Designing a helical binder for ribosome-binding factor A

How does a small protein hold on to a surface that is partly oily and partly polar? The site here, on ribosome-binding factor A from a Marinimicrobia bacterium, spans helices and strands, with exposed phenylalanines and leucines lying beside hydroxyl groups and charges of both signs. An 85-residue helical binder has to suit all of these at once. Every structure and outcome below comes from computation, so treat the effects on binding as informed guesses that no experiment has tested.

The target: MVKLNTKPFARSERVEQQVLKTINQILLKDLDLRKYGFLTFSDVKMTSDLKHANLFYSIINPTKDLKIINKELNLLVPTFRKYLSMSLKLRSTPTLKFIYDDSFEQFQKINELMKKID

The starting binder: QITAEELVEEIIELLDILMKQMNDKKYSRKQIKELMPLAQKALWLLFKLERAGIGDEEFLREIKKELEEIRKELKKLIKKDKKKQ

The predicted pose of the binder on its target:
Amino acid sequence: MVKLNTKPFARSERVEQQVLKTINQILLKDLDLRKYGFLTFSDVKMTSDLKHANLFYSIINPTKDLKIINKELNLLVPTFRKYLSMSLKLRSTPTLKFIYDDSFEQFQKINELMKKID
Amino acid sequence: QITAEELVEEIIELLDILMKQMNDKKYSRKQIKELMPLAQKALWLLFKLERAGIGDEEFLREIKKELEEIRKELKKLIKKDKKKQ
Repeated sequence: MVKLNTKPFARSERVEQQVLKTINQILLKDLDLRKYGFLTFSDVKMTSDLKHANLFYSIINPTKDLKIINKELNLLVPTFRKYLSMSLKLRSTPTLKFIYDDSFEQFQKINELMKKID
Repeated sequence: QITAEELVEEIIELLDILMKQMNDKKYSRKQIKELMPLAQKALWLLFKLERAGIGDEEFLREIKKELEEIRKELKKLIKKDKKKQ
């Protein structure tokens, strides 16, 4: 029987949270992406062998077409891998793929609809 | 008493304030770097609300508590900025 409550048991979940925290710190300290808008990583999903990571991100007030931003971010993968390996001291840095998360836009749409009804 | 819809509205309003301040040319790069963690935390509150779905009263109170902590830190940064000028 699994005792779940607040304790993550899978090693990949712990590494995912560590990567998420670190990648967001990279945005605060090492790599200024404000030319795209205010970008924040919302989630990290890794394979169980920890070799591949999907990095989900949202942007407030994007300055360019989202497809263009995503393409340019994925060109920065080597740069992100460098900072990530320096911070986490992983034996092997995973491959990275940046995936857009539209959660903020969905929250904005719902919030705007609620204001119109009022 | 606390609803997720009210929290979403409050968080979006806070994010709007933070975005305006970070785009204000009056602020130095250092001041903007002090604001960026607050904006990240506020957006993380929205992500938490999304993942919880409805969430129970205790969860919503914790989100509200974190939101108020962000507001307190923002007020400190604004007050510090006024004293510089």

Each round mutates the working design, meaning the best binder so far, and is judged against it.

1. Is A39Y an upgrade? No, it is predicted to be a large downgrade. A39, on the binder's second helix, rests against the target's F38. With tyrosine there, the binder has no reliable placement on the target. Presumably a space that suits a methyl group cannot take a whole ring.

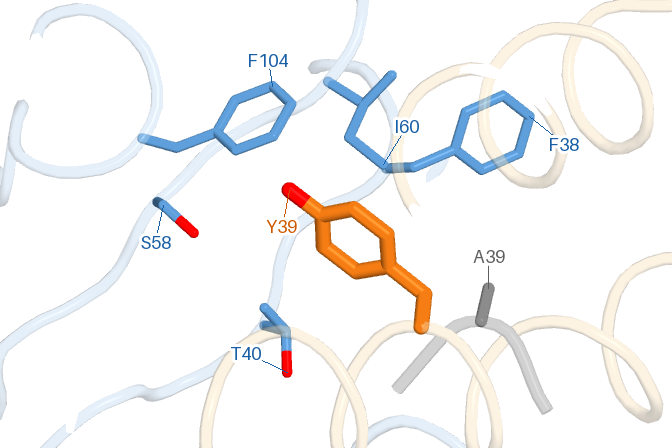
A39Y beside target F38, T40, S58, I60 and F104, with the old side chain gray, the new one orange and the target's residues blue. In every panel, a dashed line is a polar contact in that particular model; a bond that most other predictions lack is treated as absent in the text.

2. We need a binder at least as good as the working design. Does P37K clear that bar? No, it is predicted to fall far short. P37, also in the second helix, lies against the target's L28, and the lysine variant finds no convincing fit. A flexible, charged chain is probably a poor substitute for a compact nonpolar ring beside leucine.

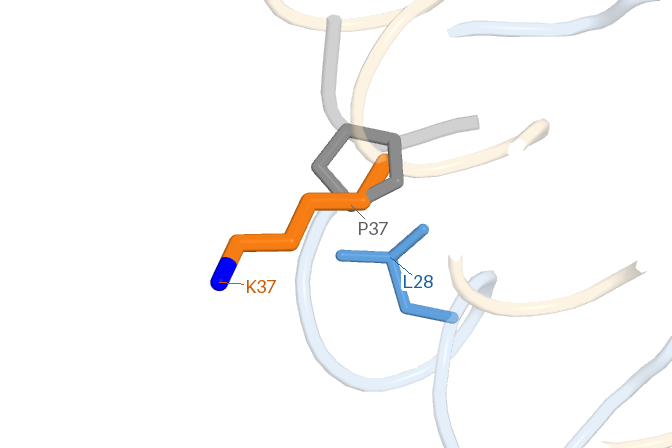
P37K with target L28.

3. Would you say that A39G binds more tightly or more loosely? Far more loosely, by prediction. Glycine removes the methyl group that meets the target's F38, and the complex becomes uncertain. It also tends to destabilize helices. Since both enlarging and shrinking it do harm, alanine seems closely matched to this spot.

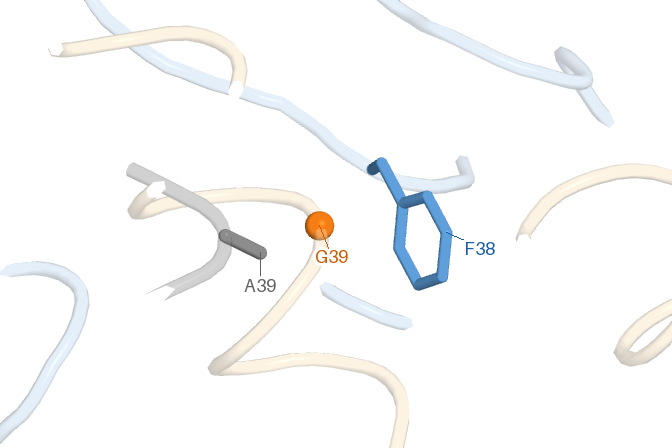
A39G with target F38.

4. Do A39P and R51S together strengthen the binder's hold? No, predicted binding gets much weaker. Originally A39 touches the target's F38 and R51 hydrogen-bonds to the backbone of target S42, but the variant cannot be placed with confidence. Proline may distort the helix, and serine may be too short to reach; we cannot divide the blame.

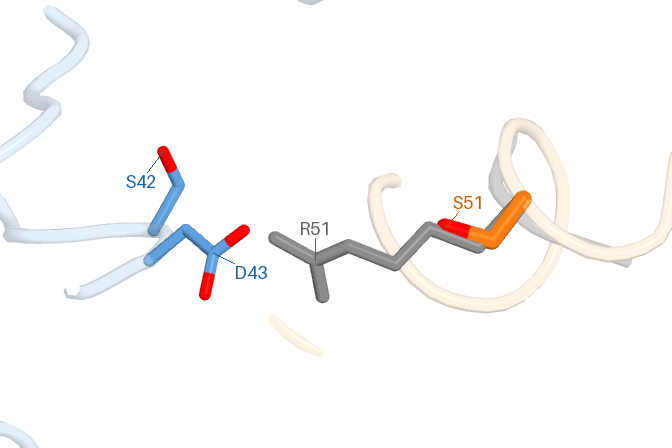
R51S with target S42 and D43.

5. Would R29E strengthen the grip? Yes, the predicted grip is much stronger. R29, in the second helix, has no lasting contact with the target, whereas E29 forms a salt bridge with the target's R34. That attraction apparently outweighs two new like-charge pairings, binder E29 near target D32 and binder K33 near target R34. R29E joins the working design.

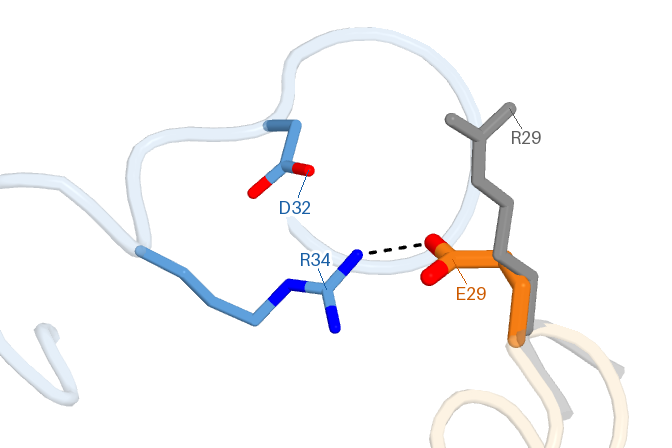
R29E with target D32 and R34.

6. Compare the L15V and M36E double variant with the working design: which binds more tightly? The working design is predicted to. In the first helix, L15 touches the target's I60 and F104, while valine reaches only F104. M36 lies across target L28, R34 and F38; glutamate keeps F38 and pairs with R34 but loses L28. The new salt bridge may not repay the lost nonpolar contact, though the two mutations are not separated here.

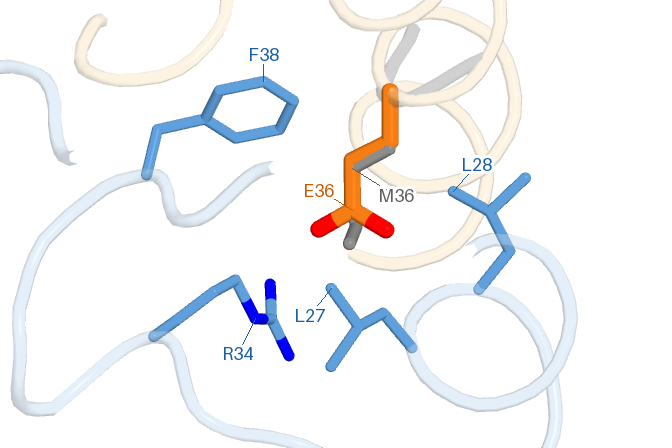
M36E with target L27, L28, R34 and F38.

7. Is Q40Y with W44Y an upgrade? No, the pair is a large predicted downgrade. The binder's Q40 hydrogen-bonds to the backbone of target N24 and fits against L28 and F38, while its W44 covers target L20 and S42. With two tyrosines, no dependable complex emerges. Losing the glutamine's well-placed amide is one possible cause.

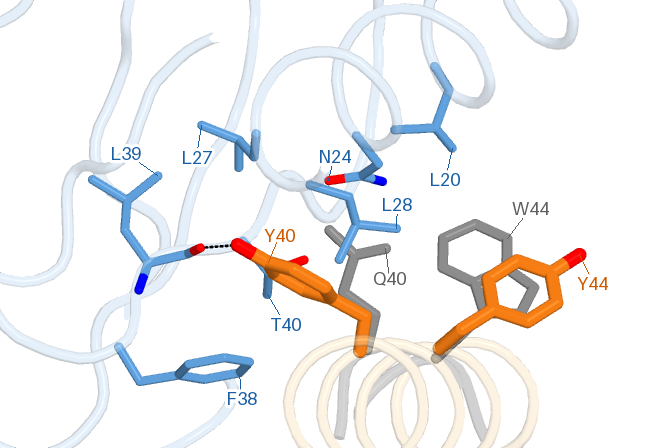
Q40Y and W44Y with target L20, N24, L27, L28, F38, L39 and T40.

8. Does M19Q with Q40M at least match the working design? No, it is predicted to fall well below it. M19, in the first helix, sits on the target's F38 and I60, and Q40 supplies the hydrogen bond to target N24. The variant has no clear binding position. It puts an amide on an oily patch and removes one from a polar partner, and either could be costly.

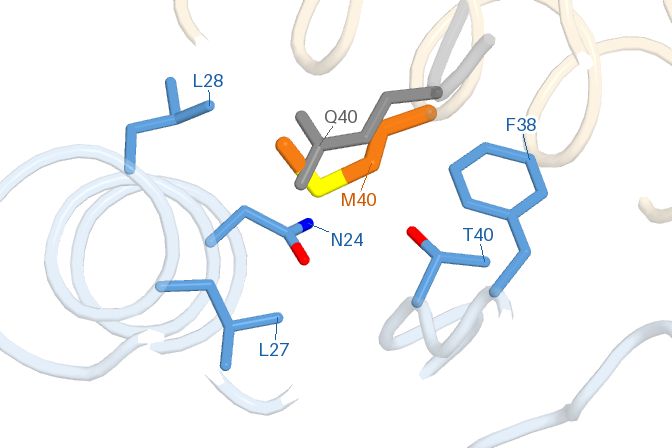
Q40M with target N24, L27, L28, F38 and T40.

9. Does M36E with W44I bind more tightly or more loosely? Much more loosely, the prediction says. Methionine's contacts with target L28, R34 and F38 and tryptophan's with target L20 and S42 give way to an uncertain complex. M36E has now appeared in two losing variants, which raises suspicion without proving it responsible.

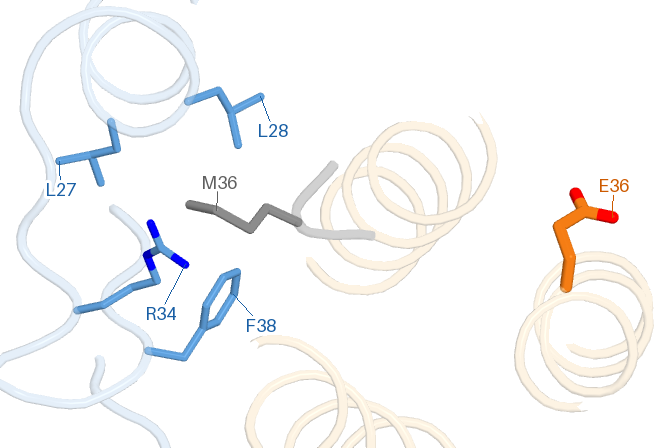
M36E, with the variant laid onto the earlier design's pose, beside target L27, L28, R34 and F38.

10. Does E50L strengthen the binder's hold? No, the modelled hold is far weaker. E50, late in the second helix, sits near the target's negative D101, so removing its charge might look helpful. But it also hydrogen-bonds to target S103. Leucine keeps only the contact with target F107, and binder I12 loses touch with target N111. The hydrogen bond seems to be worth more than the repulsion costs.

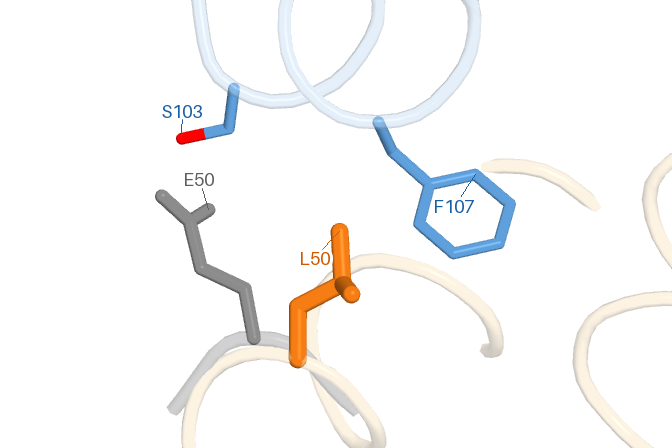
E50L with target S103 and F107.

11. Would I32M and L46I tighten the grip? No, they are predicted to weaken it greatly. Binder position 32 only grazes the target's R34 with either residue. L46 touches both target F104 and F107, whereas isoleucine touches only F107, and binder I12 loses its own contact with F107. Branching nearer the backbone may spoil the fit around these rings, although I32M could contribute.

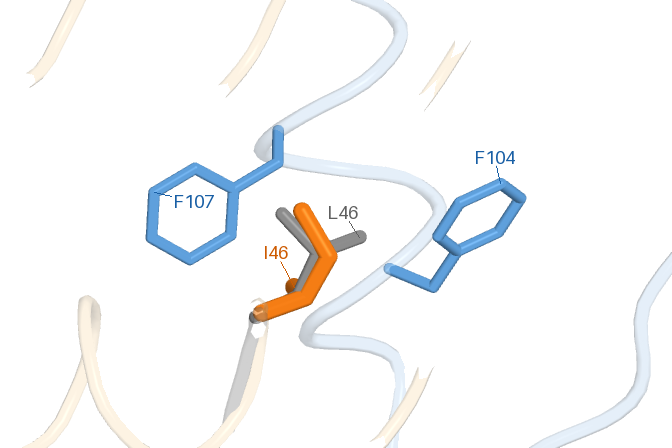
L46I with target F104 and F107.

12. Which binds more tightly, the working design or the variant with L46Y and R51F? The working design, by a wide predicted margin. L46 fits against the target's F104 and F107, and R51 bonds to the backbone of target S42 and pairs with D43. The variant lacks a trustworthy placement. Tyrosine may crowd the two rings, and phenylalanine can make neither of arginine's polar interactions.

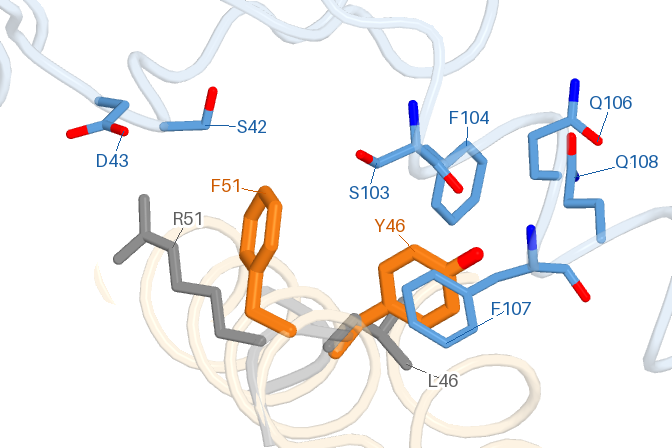
R51F and L46Y, with the variant laid onto the earlier design's pose, beside target S42, D43, S103, F104, Q106, F107 and Q108.

13. Is F47Y an upgrade? No, it is computed to be a major downgrade. The binder's F47 lies on S42 and S58 in the target's strands. Tyrosine keeps the S42 contact and hydrogen-bonds to S58 instead of packing against it. Perhaps the hydroxyl gives up water for too little return, or shifts the ring. An added hydrogen bond need not improve a design.

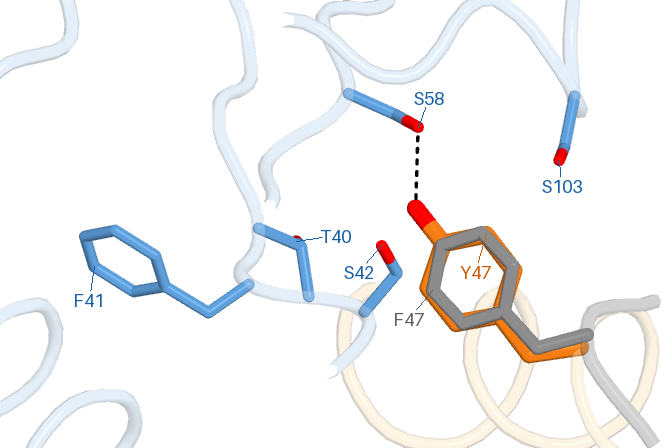
F47Y with target T40, F41, S42, S58 and S103.

14. Does A39K with L46F reach the standard of the working design? No, it is predicted to miss by a long way. A39 meets the target's F38 and L46 meets its F104 and F107; with both enlarged, the binder's position is unresolved. Crowding is plausible at either place, and every replacement of A39 so far has fared badly.

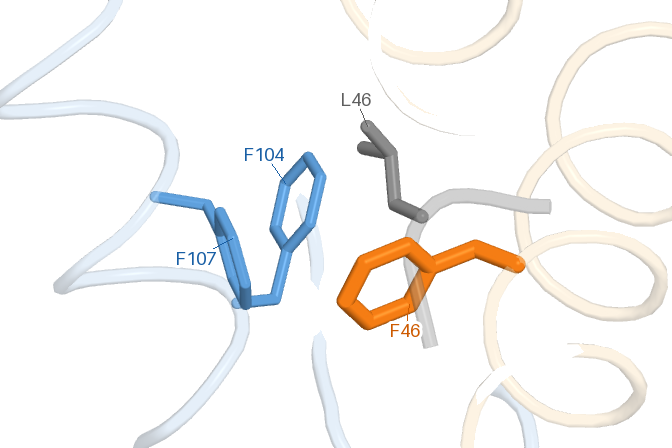
L46F with target F104 and F107.

15. Would you expect W44I with D81A to bind more tightly or more loosely? More tightly, according to the prediction. Tryptophan covers the target's L20 and S42, while isoleucine only brushes target N24 and T40, and binder F47 gains a contact with T40. Position 81, in the third helix, stays clear of the target with either residue. A smaller neighbour may let F47 settle, but neither mutation is tested alone. Both enter the working design, and M36E now looks the likelier culprit in round 9.

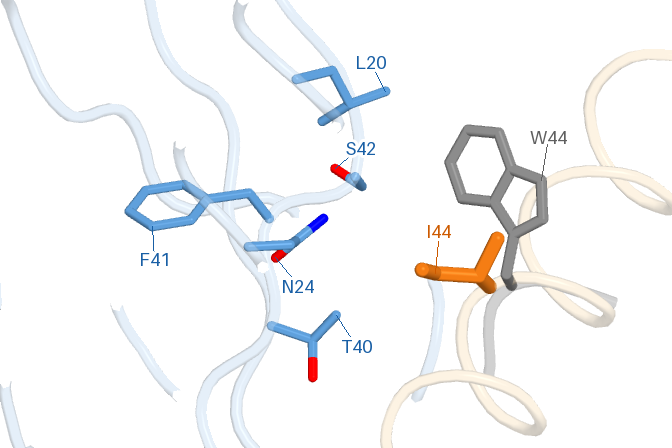
W44I with target L20, N24, T40, F41 and S42.

16. Does L15V alone strengthen the hold? No, predicted binding stays roughly where it is. Valine keeps the target's F104 and loses I60. Binder L43 gains target F38, while Q40 loses it and R51 loses its salt bridge to target D43. The working design keeps leucine. This tolerance suggests that M36E drives the loss in round 6, though the background has since changed.

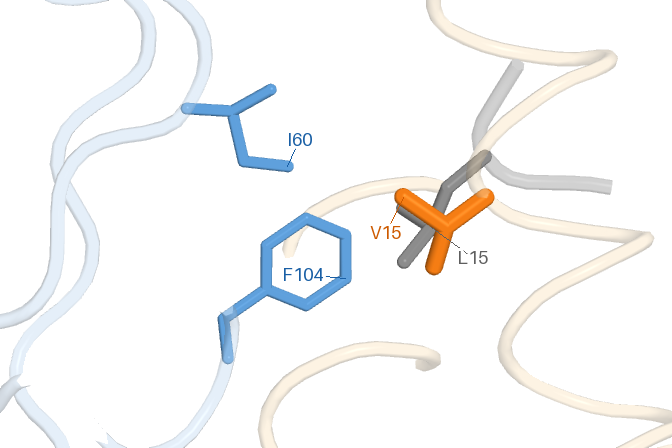
L15V with target I60 and F104.

17. Would F47Y with R51K strengthen the grip? No, the pair is predicted to weaken it. Lysine preserves arginine's interactions with target S42 and D43. Tyrosine again bonds to target S58, but of the ring's packing against target T40, S42, S58 and S103, only S42 remains. Binder Q40 also loses target F38. Given round 13, F47Y is the likelier cause.

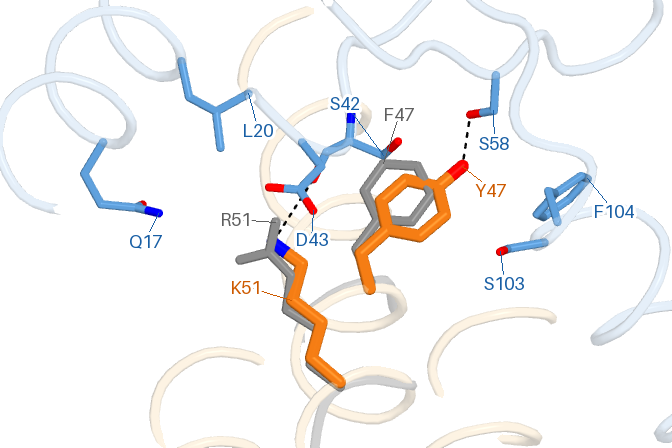
F47Y and R51K with target Q17, L20, S42, D43, S58, S103 and F104.

18. Compare F47I with the working design: which binds more tightly? The prediction favors the working design. Isoleucine keeps target S42 and S103 but loses T40 and S58. Binder I44 settles against target T40, binder E50 moves away from target D101, and R51 gains a salt bridge to D101 while losing its bond to the backbone of target S42. Nonpolar character alone seems insufficient here without the ring's breadth.

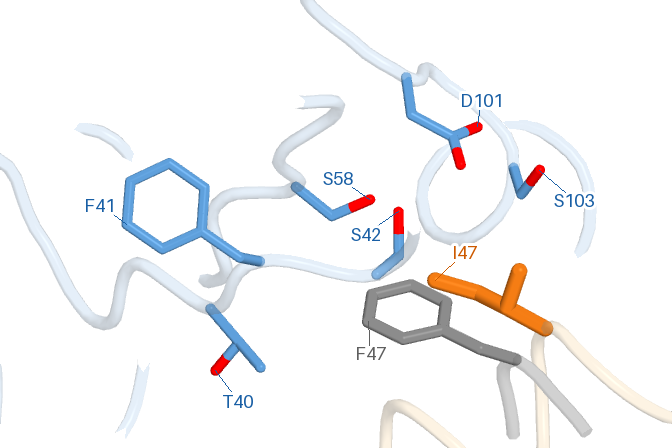
F47I with target T40, F41, S42, S58, D101 and S103.

19. Is M19N with F47Y an upgrade? No, it is a steep predicted downgrade. M19 covers the target's F38 and I60, whereas the short, polar asparagine only skims target I60 and N61. Tyrosine repeats its exchange of packing for a bond to target S58, and binder L15 and Q40 lose target I60 and F38 respectively. Both mutations probably thin the interface, in unknown proportions.

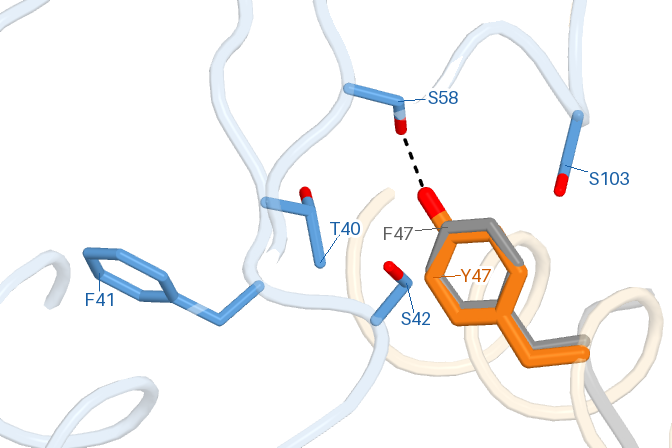
F47Y with target T40, F41, S42, S58 and S103.

The best design overall comes from round 15 and carries R29E, W44I and D81A. It is predicted to bind far better than the starting binder, with a confidently modelled interface.

Its sequence: QITAEELVEEIIELLDILMKQMNDKKYSEKQIKELMPLAQKALILLFKLERAGIGDEEFLREIKKELEEIRKELKKLIKKAKKKQ

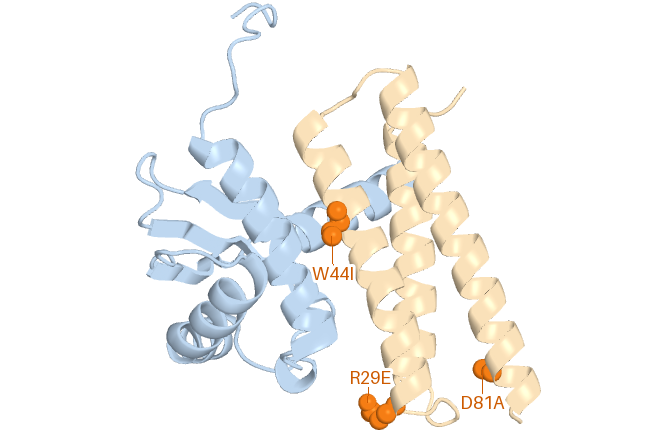
The final complex, with the target pale blue, the binder pale orange and the side chains that differ from the start as orange spheres.

What, then, does this target want? The predictions favor a closely fitted nonpolar centre. Around the target's L28, F38 and I60, that means the binder's M19, M36, compact P37 and small A39. Around the target's F104 and F107, it means L46, supported by V8, I12, L43 and leucine or valine at 15. Against the target's strands, phenylalanine at 47 does better than tyrosine or isoleucine. Isoleucine suits 44, at least alongside D81A.

The predictions also favor specific polar partners: binder E29 for target R34, Q40 for the backbone of target N24, E50 for target S103, and a positive side chain at 51 for target S42 and D43. They count against resizing A39, adding charge at 36 or 37 and making 50 nonpolar, and, less certainly, against polar residues at 19 or reshaping L46. Here a new hydrogen bond or salt bridge appears to help when it leaves the existing packing intact.